# Tuning a helical minibinder against coenzyme PQQ synthesis D

The starting design is an 89-residue minibinder modelled against coenzyme PQQ synthesis D from Myxococcota. Its first helix lies across the target's β-strands and neighbouring loops, with support from its second helix. The structures on this page, and every effect on binding, are predicted by computation and have not been measured.

Target sequence: MSEPSEHATRYRRHPQTAGRIIDGQAFVVTADDNRLHTLNRSATRIWELASAGCTADDAAQMLTEHYAVEFEIARSDAEQCLADLATRRILVRD

Starting design: NEEEEEERMIRILELKIKLTIFTLKVLKQRLERTRRKRRRLEKEGEGEEKERRLERREKDLQPMIRMLEDELEQLKRELRRRRRRRRRA

Folding the sequences together gives this model.
Amino acid sequence: MSEPSEHATRYRRHPQTAGRIIDGQAFVVTADDNRLHTLNRSATRIWELASAGCTADDAAQMLTEHYAVEFEIARSDAEQCLADLATRRILVRD
Amino acid sequence: NEEEEEERMIRILELKIKLTIFTLKVLKQRLERTRRKRRRLEKEGEGEEKERRLERREKDLQPMIRMLEDELEQLKRELRRRRRRRRRA
Repeated sequence: MSEPSEHATRYRRHPQTAGRIIDGQAFVVTADDNRLHTLNRSATRIWELASAGCTADDAAQMLTEHYAVEFEIARSDAEQCLADLATRRILVRD
Repeated sequence: NEEEEEERMIRILELKIKLTIFTLKVLKQRLERTRRKRRRLEKEGEGEEKERRLERREKDLQPMIRMLEDELEQLKRELRRRRRRRRRA
């Protein structure tokens, strides 16, 4: 029996994007809508993590390691960031 | 197939070029802003730690910009080369 996938939703970089990190920020182009994006520093770290795929828990753990933030807050922020990047087609859900 | 792969590579190059142009625009704007701040601090007298940080920022930005300008030219050359190959019947 397959387990519910929503608890372990994994995000990866959208295959129709190109990006690089310069000066501490990710610069990303999304081919589908031909848009250019700059990500803030925390979103950039999440985007880096998503290169190998990550869940909201993975991203939250990373945030607590780099910032003075409680895990519960980091988890909410990470989930919101991941969902936003997916809506903007910078990431995709597996 | 080989034709589909070539089209994919061309699209990737077009994206990389657009990305590189955008990144250069942002970095050049940052460099100009940094230079304006440094000139302002110099006129107002000795800067503090801010002057050293602005100097370091300028020294970091310049080689990044130069590197991306070189990369942009290489990407444009590769794109033109692939587009010439694609025009074959």

Along the binder's first helix, Leu15 rests against the target's Ala31, and Lys18 hydrogen-bonds to the target's Asn34. Binder residues Leu19, Phe22, Thr23 and Val26 surround the target's Phe27, while Thr23 and Leu27 meet the target's Ile22. The binder's Arg30 and Arg57 form salt bridges with the target's Asp23, and its Thr20, Leu68 and Glu71 engage the target's Arg20.

Every change below is made in the binder. Each design is built from the running best and compared with it, beginning with the starting design.

## Arg30His

Arg30His brings a large predicted loss. Arginine at this first-helix position pairs with the target's loop residue Asp23 and hydrogen-bonds to the target's Gln25. With histidine, the binder has no reliable placement on the target. Histidine is shorter and mostly uncharged at neutral pH, so it probably cannot replace the salt bridge.

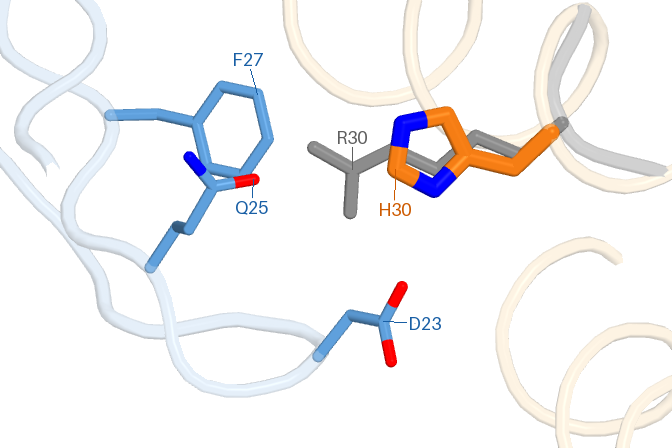
Arg30His laid onto the earlier design's pose near the target's Asp23, Gln25 and Phe27, with the old side chain in gray, the new one in orange and target residues in blue. Dashes in these pictures mark polar contacts in a single prediction; the text counts only contacts that most of the models share.

## Arg11Ser and Arg30Tyr

Combining Arg11Ser with Arg30Tyr also gives a large predicted loss. Arg11, early in the first helix, only grazes the target's Gln16, whereas Arg30 holds the link to the target's Asp23 and Gln25. The variant's position on the target is uncertain. Tyrosine can hydrogen-bond but offers no positive charge, which makes position 30 the likelier cause, although serine's share cannot be separated.

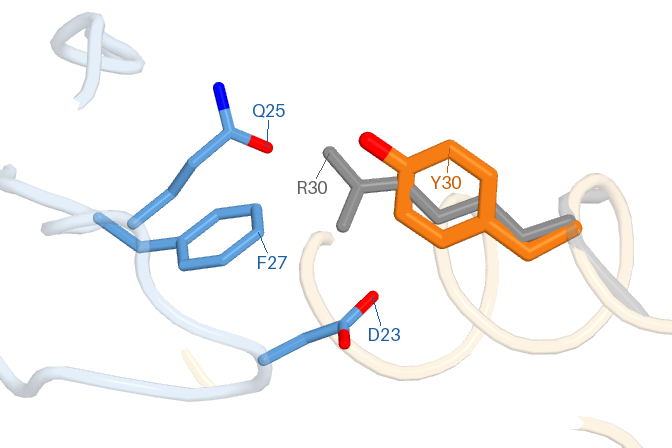
Arg30Tyr laid onto the earlier design's pose, beside the target's Asp23, Gln25 and Phe27.

## Phe22Ile and Thr23Val

The prediction for Phe22Ile with Thr23Val is a large loss. Mid-helix, Phe22 spreads over the target's Phe27, Leu36, His37 and Thr38, and Thr23 touches the target's Ile22 and Phe27. No dependable complex emerges after the changes. Valine keeps roughly the shape of threonine, while isoleucine gives up a broad, flat ring. The missing ring is a plausible explanation, but this design does not isolate it.

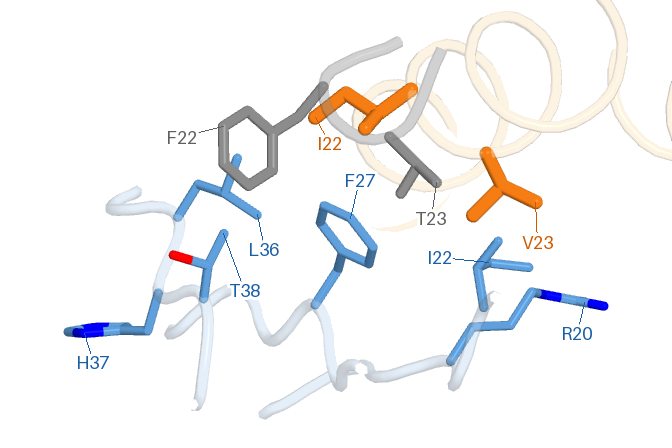
Phe22Ile and Thr23Val with the target's Arg20, Ile22, Phe27, Leu36, His37 and Thr38.

## Arg30Gln

With Arg30Gln, the design takes a large predicted loss. The model no longer settles on a binding arrangement. Glutamine could in principle hydrogen-bond to the target's Gln25, but it cannot form arginine's salt bridge with the target's Asp23. Polarity alone appears insufficient here.

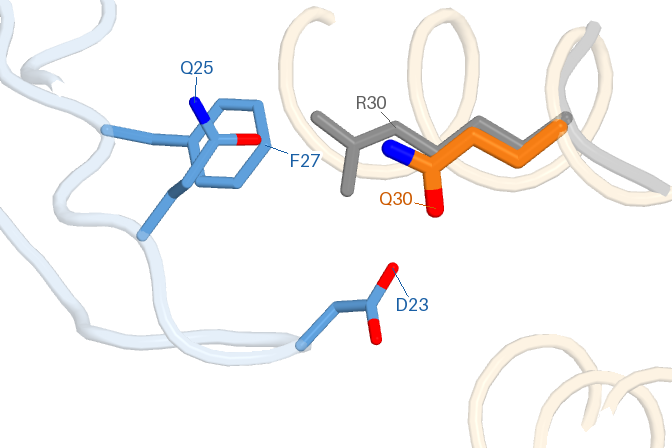
Arg30Gln laid onto the earlier design's pose, near the target's Asp23, Gln25 and Phe27.

## Leu15Gln

Leu15Gln leads to a large predicted loss. Leucine lies against the target's loop residue Ala31, and the glutamine variant cannot be placed with confidence. An alanine side chain offers an amide no hydrogen-bonding partner, so this spot probably prefers a nonpolar residue.

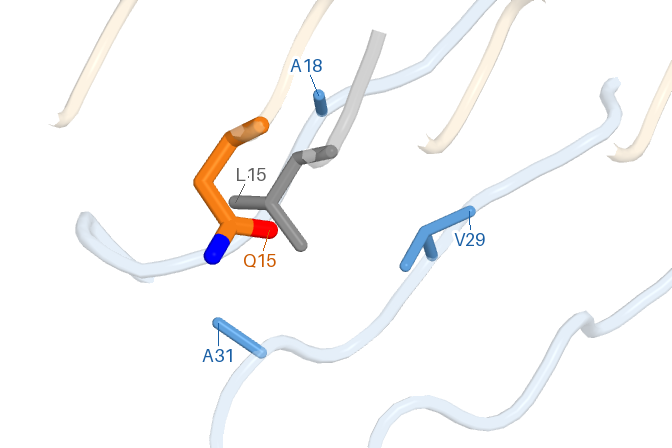
Leu15Gln beside the target's Ala18, Val29 and Ala31.

## Arg30Gly and Arg57Glu

A large predicted loss follows from pairing Arg30Gly with Arg57Glu. The original arginines reach the target's Asp23 from separate helices, and without them the docking is unresolved. Glycine removes a side chain and tends to destabilize a helix, while glutamate brings like charge toward the aspartate. Either could be responsible.

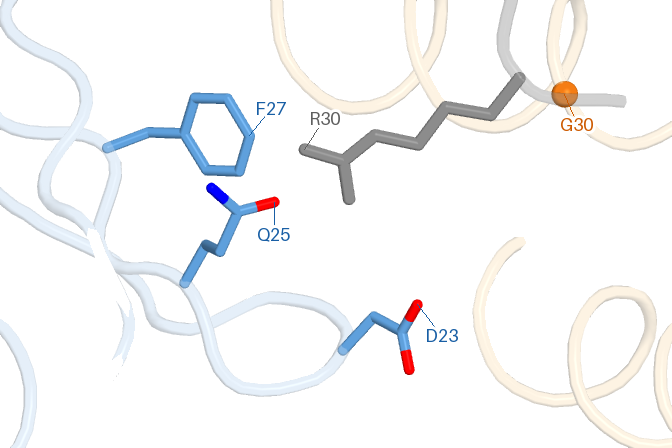
Arg30Gly near the target's Asp23, Gln25 and Phe27.

## Arg57Gln

Arg57Gln on its own produces a large predicted loss. It removes the second helix's salt bridge to the target's Asp23, and no trustworthy placement remains even though Arg30 is intact. This suggests that positive charge at position 57 matters to the starting design, which remains the running best.

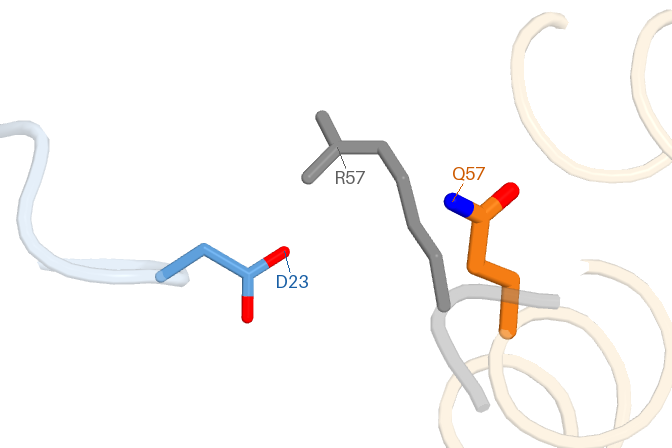
Arg57Gln and the target's Asp23.

## Glu14Asn

Glu14Asn yields a predicted gain. Neither side chain at this first-helix position makes lasting contact with the target. Elsewhere, the binder's Leu27 now reaches the target's Asp23, and its Leu68 reaches the target's Ile22. Removing a negative charge may subtly shift how the helices sit, but the local contacts do not explain the result. This design becomes the running best, so Asn14 is carried forward.

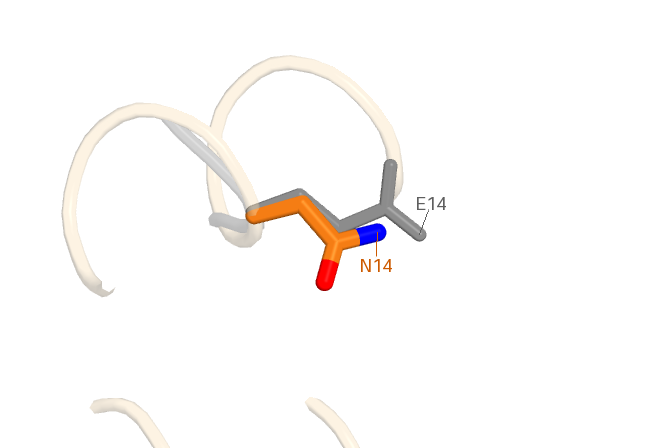
Glu14Asn, with no target residue close enough to be drawn.

## Lys16Val

For Lys16Val, the outcome is a large predicted loss. Lysine only brushes the target's strand residue Ala18, yet the valine variant has no well-defined position on the target. So faint a contact does not account for the result. Valine removes a charge and branches at its β-carbon, which suits helices poorly, so the effect may be indirect.

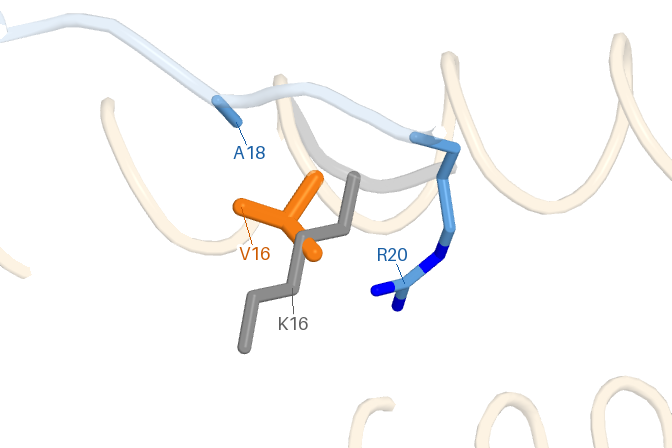
Lys16Val near the target's Ala18 and Arg20.

## Phe22Tyr and Val26Trp

Together, Phe22Tyr and Val26Trp cause a large predicted loss. In the running best, Phe22 lies against the target's Phe27 and Leu36. Tyrosine keeps Leu36 but trades Phe27 for the target's Val29, while tryptophan touches the target's Phe27 as valine did.

The binder's Leu15 picks up the target's Thr17, but its Lys18, Leu19 and Leu27 lose the target's Leu36, Val28 and Asp23, respectively. Extra bulk around the target's Phe27 may displace the helix, though neither change is tested alone.

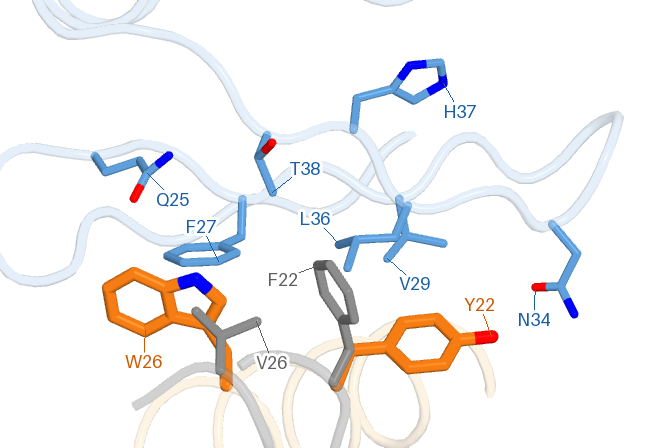
Phe22Tyr and Val26Trp among target residues including Phe27, Val29 and Leu36.

## Arg30His and Leu61Lys

Arg30His with Leu61Lys results in a large predicted loss. Arg30's bonds to the target's Asp23 and Gln25 give way to an uncertain docking. Leu61, in the second helix, only skims that aspartate, and a lysine there evidently does not make up for the missing arginine. Since histidine alone had a similar effect on the starting design, little can be said about the lysine itself.

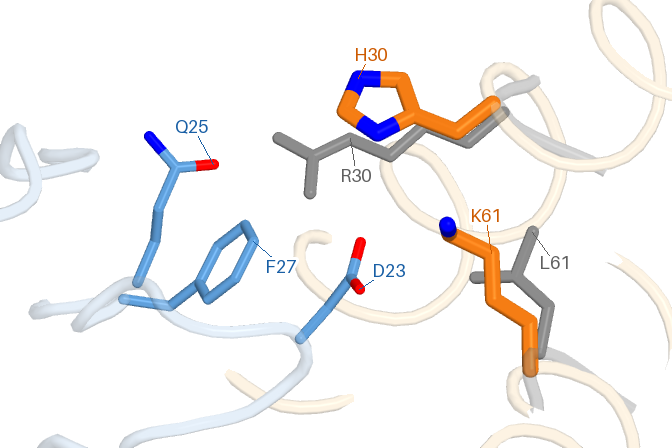
Arg30His and Leu61Lys laid onto the earlier design's pose, near the target's Asp23, Gln25 and Phe27.

## Leu61Phe and Met64Gln

The second-helix changes Leu61Phe and Met64Gln amount to a large predicted loss. Phenylalanine stays as marginal to the target's Asp23 as leucine was. Met64 rests against the target's Ile22 and Asp23, whereas glutamine keeps no persistent contact. In the first helix, Lys18, Leu19 and Leu27 again lose the target's Leu36, Val28 and Asp23. Methionine's flexible, nonpolar chain probably suits the target's Ile22 better than an amide does, but the larger ring at 61 could also disturb the helices.

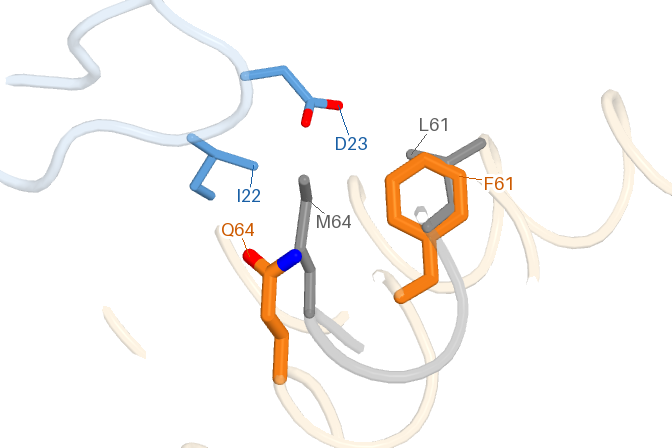
Leu61Phe and Met64Gln beside the target's Ile22 and Asp23.

## Lys18Glu and Leu19Trp

Introducing Lys18Glu and Leu19Trp gives a large predicted loss. Lys18 lies along the target's Asn34 and Leu36, and Leu19 nestles among the target's Ala18, Gly19, Phe27, Val28 and Val29. The variant finds no convincing fit. Tryptophan may be too large for leucine's enclosed site, and glutamate shortens the side chain at 18 and reverses its charge. Their effects cannot be told apart.

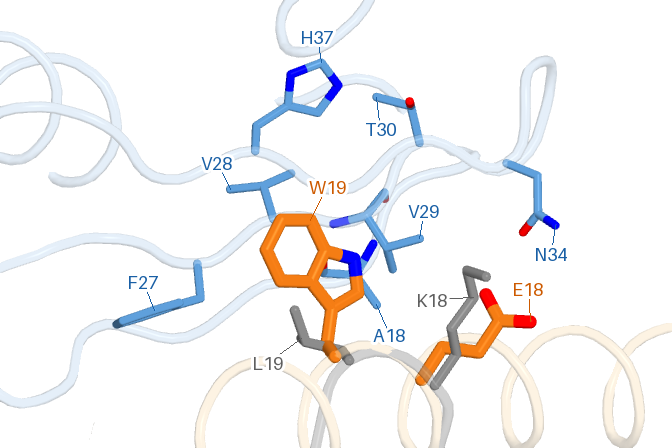
Lys18Glu and Leu19Trp laid onto the earlier design's pose, among target residues including Ala18, Phe27, Val29 and Asn34.

## Leu15Ala and Thr23Val

Leu15Ala with Thr23Val delivers a large predicted gain. Alanine keeps leucine's contacts with the target's Val29 and Ala31. Position 23 moves from the target's Phe27, as threonine, to the target's Arg20 and Ile22, as valine.

The start of the helix also engages the target's Gln16: the binder's Arg8 touches it and forms a hydrogen bond involving the backbone, and Ile12 rests against it. Meanwhile, the binder's Lys18 and Leu19 lose the target's Leu36 and Val28, and its Thr20 no longer hydrogen-bonds to the target's Arg20.

A smaller residue at 15 may let the helix settle closer while staying nonpolar, unlike glutamine, and valine replaces a hydroxyl with a methyl beside the target's Ile22. Neither change can be credited alone, though the result hints that Phe22Ile drove the earlier loss with Thr23Val. Both are carried forward in the new running best.

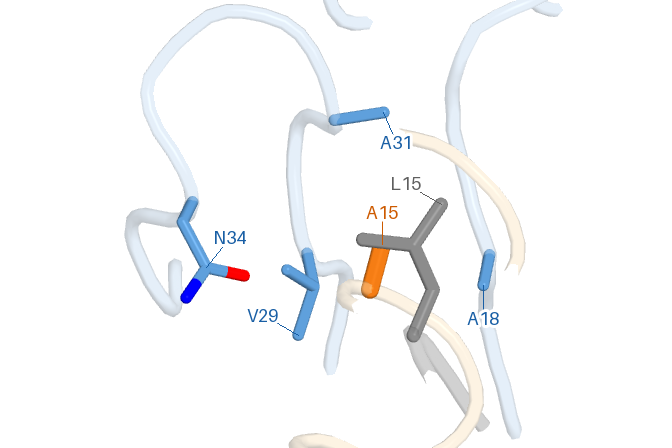
Leu15Ala near the target's Ala18, Val29, Ala31 and Asn34.

## Arg57Lys

Arg57Lys leaves predicted binding essentially unchanged. In this running best, Arg57 no longer holds a steady contact with the target, and lysine makes none either. The contrast with glutamine could reflect the retained charge or the shifted interface. Arginine stays.

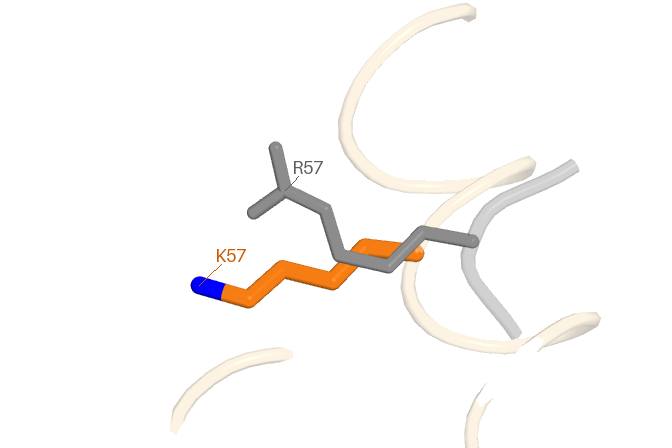
Arg57Lys, with no target residue near enough to show.

## Arg8Leu

Arg8Leu comes out as a predicted loss. Leucine still touches the target's loop residue Gln16, but arginine's hydrogen bond disappears, as does the contact between the binder's Ile12 and the target's Thr17. A long polar side chain seems to secure this end of the helix better than nonpolar contact alone.

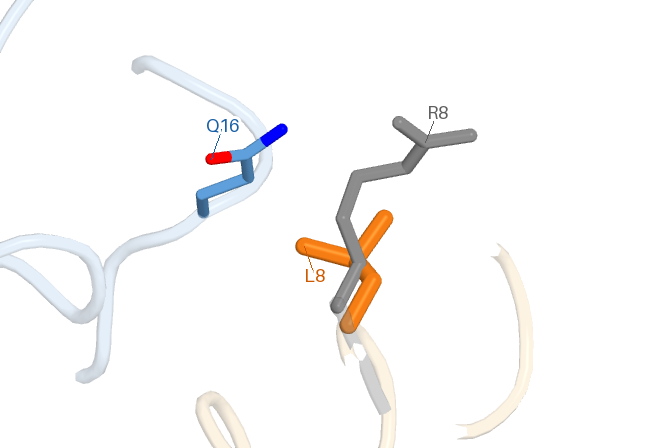
Arg8Leu beside the target's Gln16.

## Lys16Ile and Lys18Ser

Lys16Ile and Lys18Ser together incur a large predicted loss. Isoleucine makes fuller contact with the target's Ala18 than lysine did. Lys18, however, lies against the target's Val29 and Asn34 and hydrogen-bonds to the Asn34 backbone, while serine hardly reaches that residue. The binder's Leu19 gains the target's Arg20, but its Arg8 loses the hydrogen bond to the target's Gln16. Serine's short reach may be to blame, yet isoleucine is uncharged and β-branched like the earlier valine, so both changes are suspect.

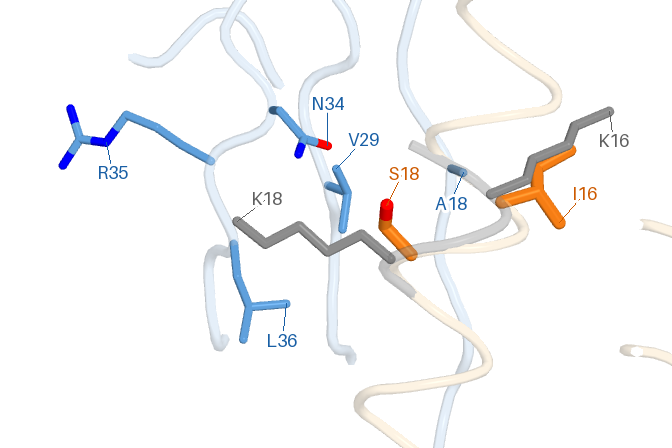
Lys16Ile and Lys18Ser near the target's Ala18, Val29, Asn34, Arg35 and Leu36.

## What the predictions favor against this target

The best design overall carries Glu14Asn, Leu15Ala and Thr23Val. It shows a large predicted gain over the start, with a confidently modelled interface.

Final design: NEEEEEERMIRILNAKIKLTIFVLKVLKQRLERTRRKRRRLEKEGEGEEKERRLERREKDLQPMIRMLEDELEQLKRELRRRRRRRRRA

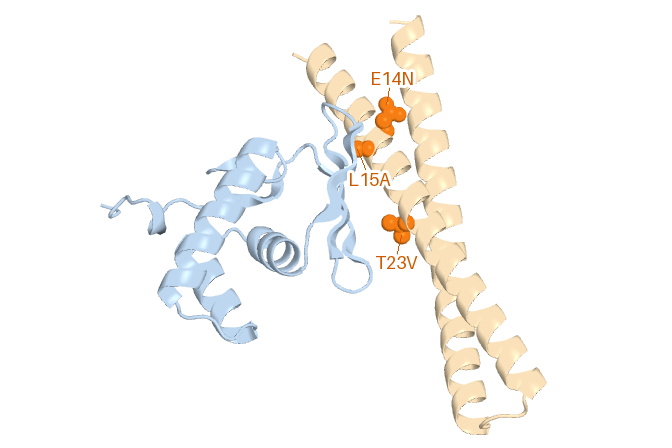
The whole final complex, with the target in pale blue, the binder in pale orange and side chains that differ from the start as orange spheres.

The predictions favor a closely fitted nonpolar helix face over the target's strands. The binder's Leu19 and Phe22 cover the target's Phe27, its Val23 and Val26 meet the target's Ile22, and its small Ala15 sits against the target's Val29 and Ala31.

Around that core, they favor long, charged side chains. The binder's Arg30 pairs with the target's Asp23, and every design replacing it is a large predicted loss. Its Arg8 hydrogen-bonds to the target's Gln16, and its Lys18 to the backbone of the target's Asn34. Salt bridges also join the binder's Arg11 and Glu71 to the target's Asp32 and Arg20, respectively, though neither is tested alone.

The changes to avoid, on these predictions, are a neutral residue at binder position 30, glutamine at 15 or 57, leucine at 8 and β-branched residues at 16. With less certainty, because the evidence comes from paired changes, the models also disfavor tryptophan at 19 or 26, replacing Phe22, shortening Lys18 and putting a polar residue in place of Met64.